A nanobody against a bacterial protein-glutamate O-methyltransferase

Our starting design was a nanobody that sat against a bacterial protein-glutamate O-methyltransferase using all three CDR loops and part of its framework. All the structures and outcomes here are model predictions, untested by experiment.

The starting nanobody: QVQLVESGGGLVQPGGSLRLSCVDSRSIPDIYYSNWYRQAPGKERELVAALRESGITNYADSVKGRFTISRDNAKNTVYLQMRDLKPEDTAVYYCNLIDLTSRGPSPWGQGTQVTVSS

The target: MAAVERVTPEKLAPQEPSGGLCSNCSCEDALDFEIAMAFQPIVDVERREIFSHEALVRGINGEGAGEVFSKVNQDNLYSFDQACRVTAIREASKLDKDARISINFLPNAVYEPEACLKQTLRAARESGYPRDNITFEVTEHEKVNSTKIVEIFKTYQQRGFLTAIDDFGEGYAGLNLLAQFQPDILKLDMLLTRDIHKDKVKQAILRGIKMTADALDIMVVAEGVETKEEYFFLKFNGVRYMQGYYLCKPQFMRMAAPEDINWE

Backbone model:
């Protein structure tokens, strides 16, 4: 199962809060279960260096993301989303404050980006974690209109965080989003990566995405790299940044070092 | 080592103009973004303007149409041209150069004070 399972907006439609911009996003409510993080490296295959680590939610005993998400519902969605961000920052700061990290967030848990960002800003400040070492990722698969996603990204960018669109390539809706807002990082969907070395359609799509990203100064990351053939095809076709089990699996409560990476 | 020096701040009346400069005393390879941030007393630092290598710019809504970021590569200098200044623009302004290919925190200068007051 992928590191982050989707939670549909229809099942988690927010209640209309009274008072303030986003009362639930102040997140003084404690989550009634504990979470931990695994970190999966995103690597620069040209320099053979680790670029960043994606924080992936786990149960405290290493339980997978699917098991954790089974405990998430409309009543705790906001607390869960905030707990993931705060825990990711705090755990990363204990491991390596100089490392870049990517943190997933749930756009349907964010009613008002400024208010919901308060705990994240506090965690970064208290942990001494540089904001430009933190990237926030949103998946394009969420049933959230592009205006909401653009608002969230602009808010985070204005506060000094980097932004990434995850799972790009599910359809042409992502092109309209890129016209409205240019993220710092664009992560290619795992399904695009799968068997790309023998799929001329996927190869044509990759060329188009890379041309667009290069023109917009957007860093492209291929995720879900699982085989040698996928790795070498991507590398020889100009994809410098990659993530996947072929290179390194997520590391429970640890950050990988370059020695842990399969560079072949 | 990157050294960033901001200048051009000062006291100005509402409606006035200032041009801030950020000089890098060394060439910076692999710079992806040139940014200006500001921080008012008691507030969080916020991005004011960003310039990508391609020339694409991004501005905070509060300064759109009034501020312009630009770069002169021959002088290794990033500018922030500020027009129609308002009291709420009062802050310390910082430039920041982000190289996504580098490990570790991006360098910051000491900033330059802008005060808009009659």
């Amino acid at each position: 199962m992928a590191a982050v399972e989707r939670v549909t907006p229809e099942k988690l439609a927010p209640q209309e809060p009274s008072g303030g911009l986003c009362s639930n996003c102040s997140c003084e409510d404690a989550l009634d279960f504990e979470i931990a993080m695994a970190f999966q490296p995103i690597v620069d295959v040209e320099r053979r260096e680790i670029f960043s680590h994606e924080a992936l939610v786990r149960g405290i005993n290493g339980e997978g993301a699917g098991e954790v998400f089974s405990k998430v519902n409309q009543d705790n969605l906001y607390s869960f989303d905030q707990a993931c961000r705060v825990t990711a920052i705090r755990e990363a700061s204990k491991l390596d404050k100089d490392a870049r990290i990517s943190i997933n967030f749930l756009p349907n848990a964010v009613y008002e980006p400024e208010a919901c960002l308060k705990q994240t800003l506090r965690a970064a400040r208290e942990s001494g974690y540089p904001r430009d070492n933190i990237t926030f990722e949103v998946t394009e698969h969420e049933k959230v209109n592009s205006t909401k996603i653009v608002e969230i990204f602009k808010t985070y960018q204005q506060r000094g965080f980097l932004t990434a669109i995850d799972d790009f390539g599910e359809g042409y809706a992502g092109l309209n989003l890129l016209a409205q807002f240019q993220p710092d990082i664009l992560k290619l969907d795992m399904l695009l990566t799968r068997d790309i070395h023998k799929d001329k359609v996927k190869q044509a799509i990759l060329r188009g995405i890379k041309m667009t990203a290069d023109a917009l100064d957007i860093m492209v990351v291929a995720e879900g790299v699982e085989t040698k053939e996928e790795y070498f095809f991507l590398k020889f076709n100009g994809v410098r940044y990659m993530q996947g089990y072929y290179l390194c699996k997520p590391q429970f409560m640890r950050m990988a070092a370059p020695e842990d990476i399969n560079w072949e | 080592q990157v050294q960033l020096v901001e200048s051009g701040g000062g006291l100005v009346q509402p409606g006035g103009s200032l041009r801030l400069s950020c000089v890098d005393s060394r060439s910076i390879p692999d710079i992806y973004y040139s940014n200006w941030y500001r921080q008012a007393p008691g507030k969080e630092r916020e991005l004011v303007a960003a310039l990508r290598e391609s020339g694409i710019t991004n501005y905070a809504d509060s300064v759109k149409g009034r501020f312009t970021i630009s770069r002169d590569n021959a002088k290794n200098t990033v500018y922030l041209q500020m027009r129609d200044l308002k009291p709420e623009d009062t802050a310390v302004y910082y430039c920041n150069l982000i190289d996504l290919t580098s490990r570790g925190p991006s360098p910051w200068g000491q900033g330059t004070q802008v005060t808009v007051s009659s």

Numbering runs sequentially along each chain, not by an antibody scheme. CDR1 and CDR2 faced the target's acidic D184 and D217, while the framework reached the helical residues R125, R131, Q157 and Q158. CDR3 lay along the target's loops, hydrogen-bonding to D98, R100 and D132. Each step was compared with the incumbent, the best design up to that point.

Step 1. When T101I was introduced into CDR3, predicted binding was greatly weakened. The threonine's backbone had hydrogen-bonded to target R47, but the variant could not be placed reliably. Isoleucine has the same backbone groups, so that contact alone did not explain the loss.

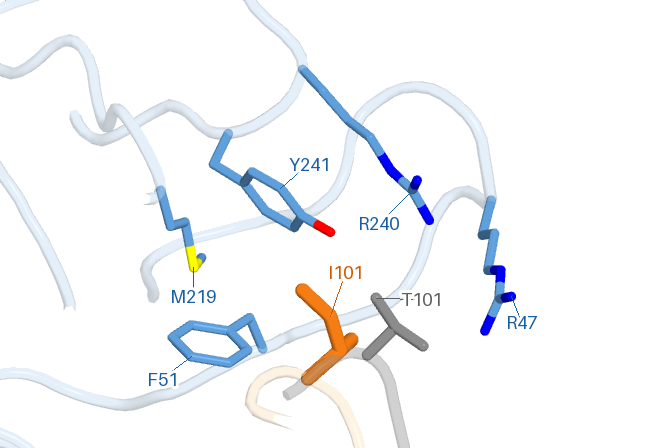
T101I is shown with target R47, F51 and Y241, the old side chain gray, the new one orange and target residues blue. Throughout, dashed lines are the polar contacts of just the one model drawn; only those that persist from model to model count as bonds in the text.

Step 2. The binder with L100N was a far weaker predicted hit than the incumbent. This CDR3 leucine had rested against target L162 and M219, its backbone bonded to target R100. Asparagine gave no dependable pose, probably because a polar amide suited that hydrophobic patch poorly.

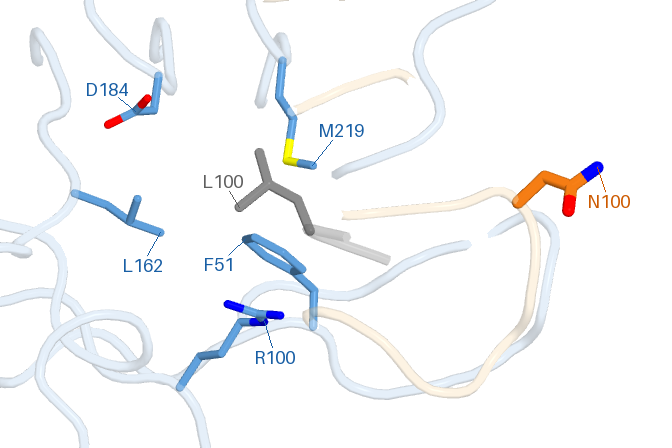
L100N is laid onto the earlier pose, near target R100, L162 and M219.

Step 3. For S106D, the prediction was much weaker binding. The CDR3 serine had hydrogen-bonded to target D132 through both side chain and backbone. The variant's placement was uncertain; plausibly, replacing a hydroxyl with a carboxylate set two negative charges against each other.

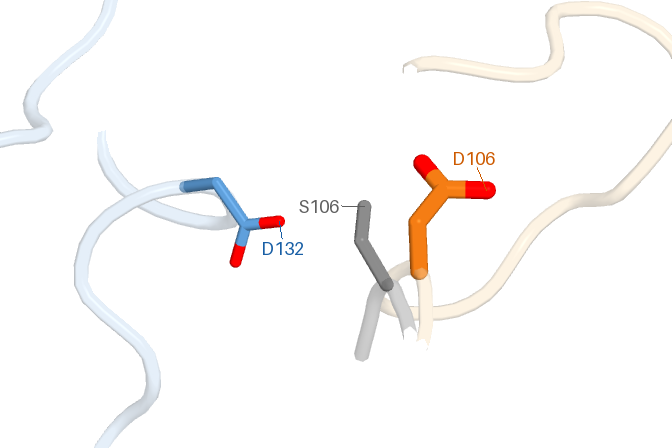
S106D is laid onto the earlier pose beside target D132.

Step 4. The model suggested that I98L left affinity higher than before. Isoleucine at this CDR3 position had only grazed target D132, whereas leucine settled against it, perhaps because its branch lies farther from the backbone. Binder E53 also lost an unfavorable approach to target D217, and binder T101 its bond to target R47. This design became the incumbent.

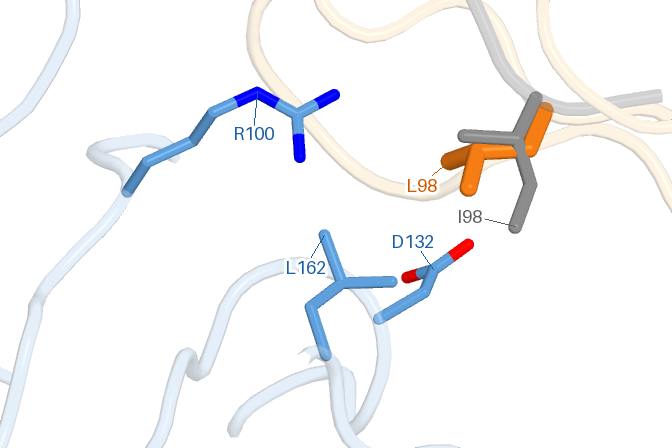
I98L is shown with target R100, D132 and L162.

Step 5. S54R left the binder's predicted hold looser. The CDR2 serine had hydrogen-bonded to target D217. Arginine kept the backbone bond, formed a salt bridge with D217 and reached the backbone of target D214. These favorable-looking contacts did not explain the decline, and serine stayed.

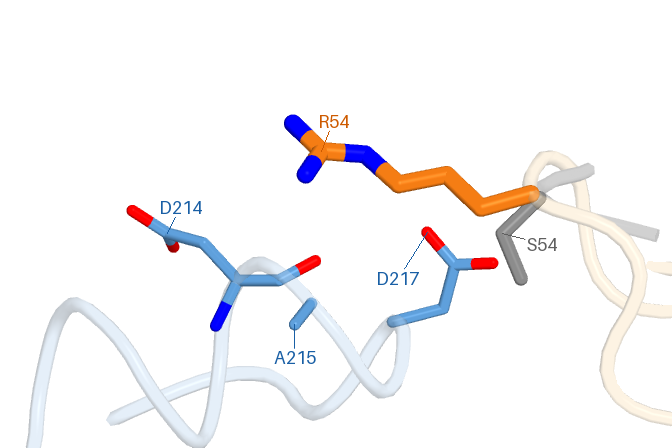
S54R is shown with target D214, A215 and D217.

Step 6. When Y33K+R103H+G104H+P105Y was introduced, modelled binding fell sharply. In CDR1, K33 formed a salt bridge with target D184. In CDR3, H103 traded a salt bridge with target D96 for contacts with target D44, F51 and Y241; H104 lost the backbone bonds to target D98 and N133; and Y105 lay against target D132 rather than P130. The whole pose shifted, and no single substitution could be blamed.

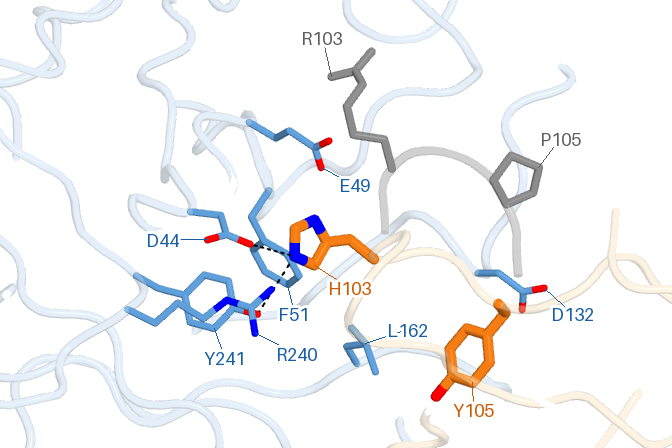
R103H and P105Y appear near target D44, F51, D132 and Y241, with the old binder laid onto the new pose.

Step 7. The binder with T101D was predicted to be a much weaker hit. In the incumbent, T101 only brushed target R47 and Y241, yet aspartate left no trustworthy pose. With both a hydrophobic and an acidic replacement faring badly, threonine seemed to matter in a way its contacts did not reveal.

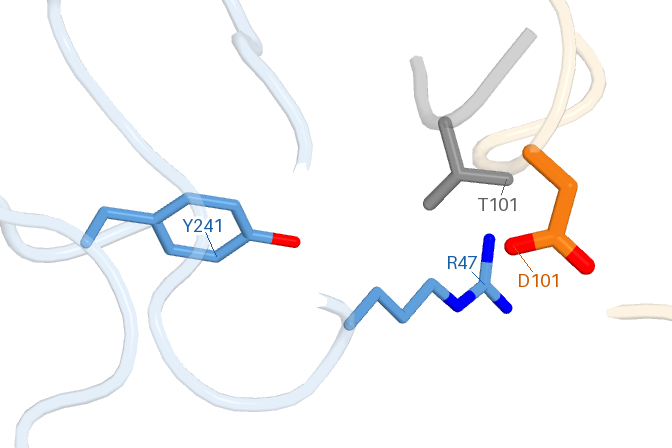
T101D is laid onto the earlier pose, near target R47 and Y241.

Step 8. For D99L, the computed verdict was far weaker binding. This CDR3 position lost its backbone bond to target R100. Binder L98 and S106 also lost contacts with target D132, and binder G104 its bond to target D98. The spread of losses suggested that aspartate had helped shape the loop.

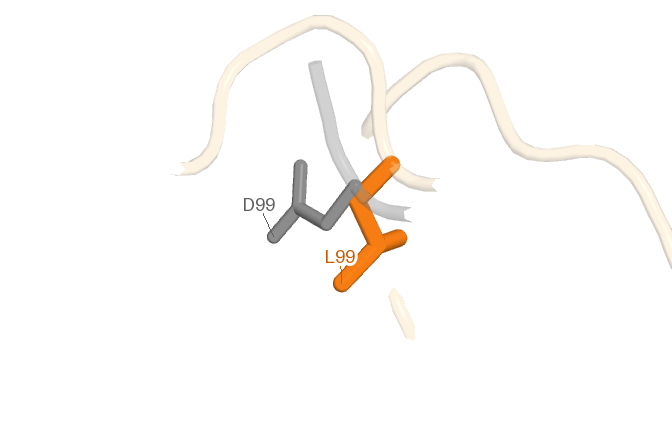
D99L is shown with no target residue close enough to draw.

Step 9. The model suggested that Y33R raised affinity. The CDR1 tyrosine had touched and hydrogen-bonded to target D184; arginine made a salt bridge there instead. Pairing opposite charges probably helped, even though binder E53 again came close to target D217. The new incumbent carried Y33R+I98L.

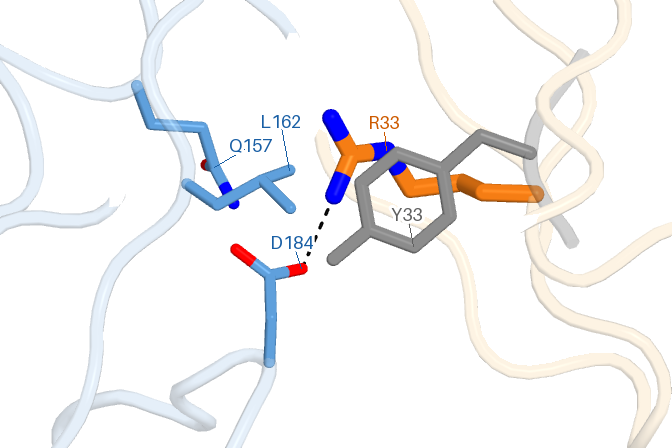
Y33R is shown with target Q157, L162 and D184.

Step 10. E53R left the predicted hold about as it was. This CDR2 substitution removed the like-charge approach to target D217 and kept the backbone bond, but formed no salt bridge. The position seemed to work mainly through its backbone, and the incumbent stood.

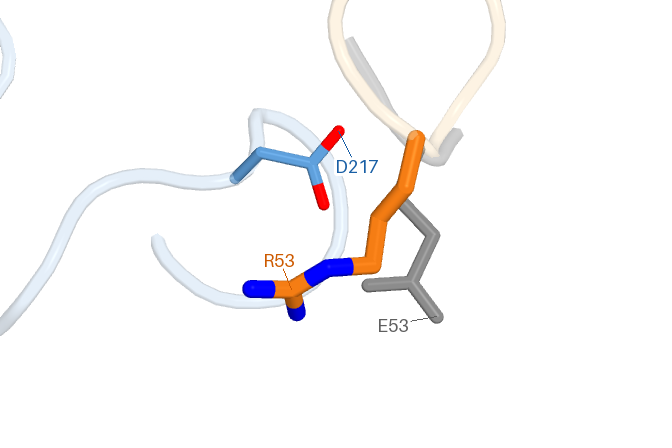
E53R is shown beside target D217.

Step 11. When Y32D+E53R+S54R+S102A was introduced, predicted binding improved. In CDR1, D32 gave up the tyrosine's contacts with target D184. Binder R53 and A102 kept their backbone bonds to target D217 and R100 respectively, while R54 formed a salt bridge with D217 and lay against target D214 and A215. Binder R33, N58 and G104 gained hydrogen bonds to target D217, Q157 and N133, in that order.

All four substitutions were carried forward. Notice that E53R alone had been neutral and S54R, on an earlier incumbent, harmful, so the credit belonged to the combination.

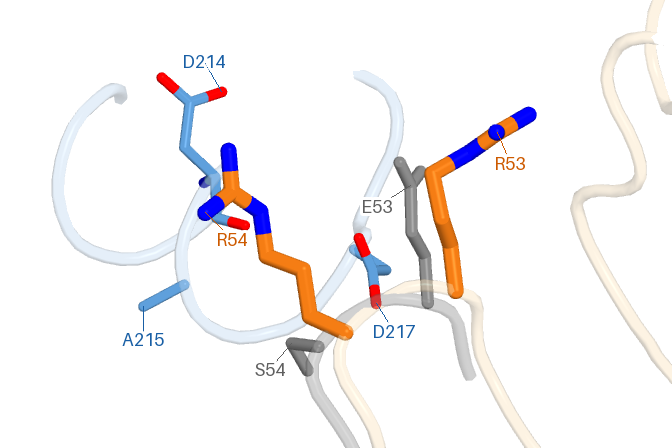
S54R and E53R are shown with target D214, A215 and D217.

Step 12. The binder with R54T was a comparable hit to the incumbent in the model. Threonine gave up the salt bridge but still touched target D217 and hydrogen-bonded to the backbone of target A215. Binder R33 picked up a salt bridge with D217, perhaps compensating. R54 was retained, though it appeared dispensable.

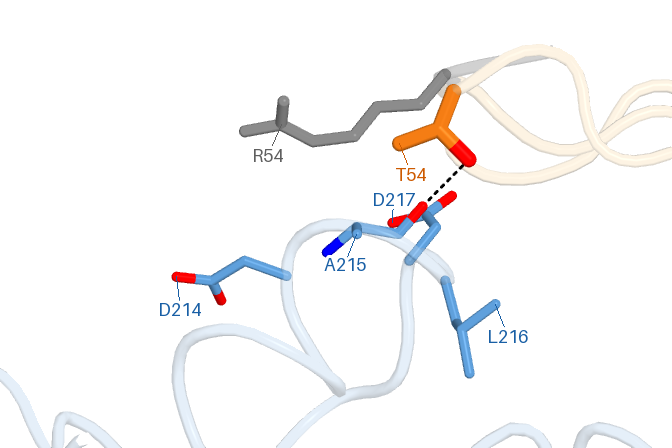
R54T is shown with target D214, A215, L216 and D217.

Step 13. For R53Y+N96I+L98V+S106G, the prediction was a large loss of binding. Binder Y53 kept its backbone bond to target D217, and CDR3 position 96 still only skimmed target D132. Binder V98 and G106, however, both lost touch with D132, and framework bonds to target Q157 and Q158 disappeared. Shortening those two side chains may have been costly, but neither change was isolated.

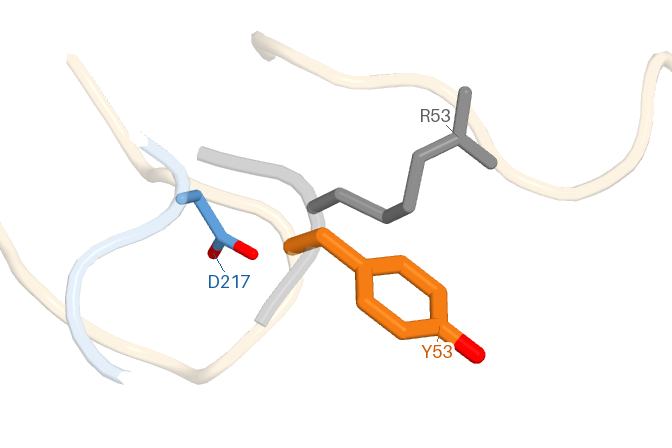
R53Y is shown beside target D217.

Step 14. The model suggested that R33K+R52V+A102Y+P105A left affinity far lower. Both binder arginines had formed salt bridges with target D184, and R52 had also bonded to the backbone of target Q182, P183, L216 and D217. Binder A102 and P105 had met target R100 and P130. No reliable pose emerged. Valine could not reproduce the R52 network, making it a plausible but unproven culprit.

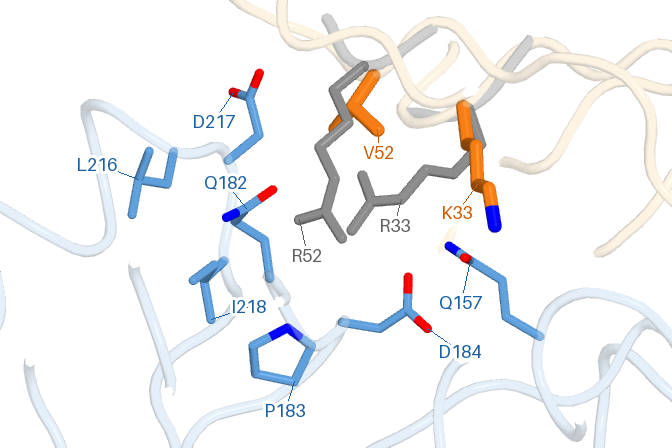
R52V and R33K are laid onto the earlier pose, near target Q182, D184 and D217.

Step 15. A102D left the computed hold much looser. The backbone bond to target R100 survived, but binder N58, L98 and R103 lost contacts with target Q157, D132 and D98 respectively. Despite the target arginines nearby, aspartate found no salt bridge, and it may have disturbed the seating of CDR3.

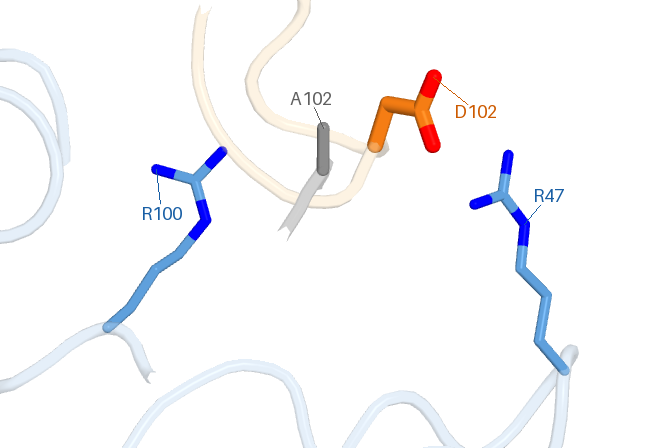
A102D is shown with target R47 and R100.

Step 16. When G55H+L98Y+L100W+P105H was introduced, predicted binding dropped steeply. G55 in CDR2 had scarcely met target D217, but binder L98 had fitted against target D132, L100 against L162 and M219, and P105 against P130. Every replacement was larger, so crowding was a reasonable guess, though the pose was too uncertain to tell.

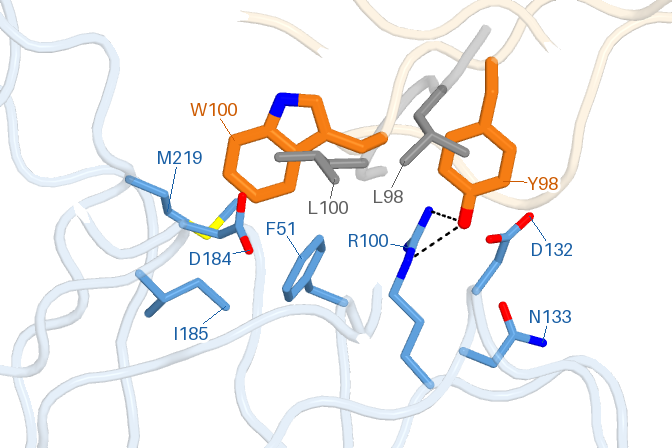
L100W and L98Y are shown with target F51, R100, D132 and M219.

Step 17. The binder with D30F+R33H+G55S+A102V was a far weaker predicted hit. Binder D30, in CDR1, and G55 had made little or no steady contact, while A102 had bonded to target R100 and R33 to target D184 and D217. Mostly neutral histidine would be a poor salt-bridge partner, but with four changes and no credible pose, the cause stayed open.

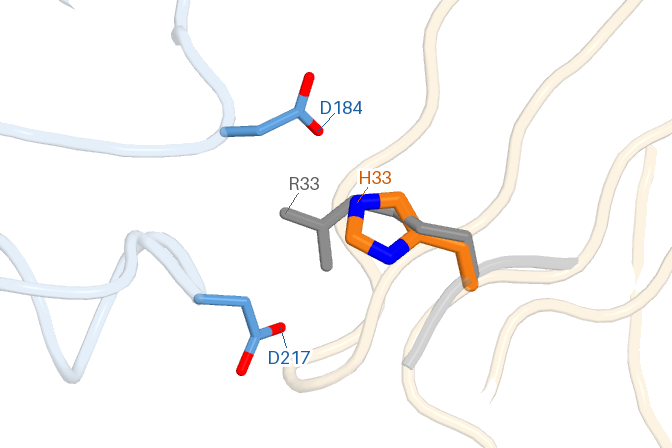
R33H is laid onto the earlier pose, near target D184 and D217.

The best design was therefore the one from step 11, carrying Y32D+Y33R+E53R+S54R+I98L+S102A. It was predicted to bind far better than the start, with a confidently modelled interface.

Its sequence: QVQLVESGGGLVQPGGSLRLSCVDSRSIPDIDRSNWYRQAPGKERELVAALRRRGITNYADSVKGRFTISRDNAKNTVYLQMRDLKPEDTAVYYCNLLDLTARGPSPWGQGTQVTVSS

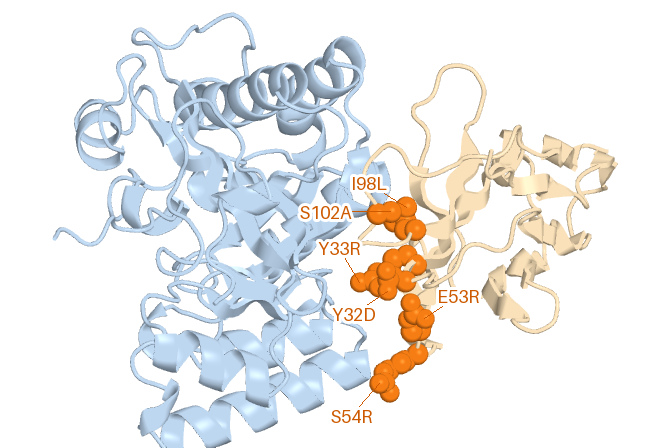
The whole final complex is shown with the target pale blue, the binder pale orange and side chains that differ from the start as orange spheres.

So what did this target want? At target D184 and D217, the predictions favored positive hydrogen-bond donors: arginine at binder position 33 and, judging mainly from its contacts, at 52. Extra positive charge was no general recipe, since position 53 accepted either charge and threonine matched arginine at 54. The framework, never varied, added salt bridges from binder E44 and contacts with target Q157 and Q158.

In CDR3, the predictions favored leucine at 98 against target D132, leucine at 100 against target L162 and M219, and serine at 106 as a hydrogen-bond partner for D132. They also favored keeping binder D99 and T101, a small neutral residue at 102 and, on evidence from combined changes only, R103, G104 and P105. They argued against aspartate at 101, 102 or 106, a polar replacement at 100, and enlarging several of this loop's side chains at once.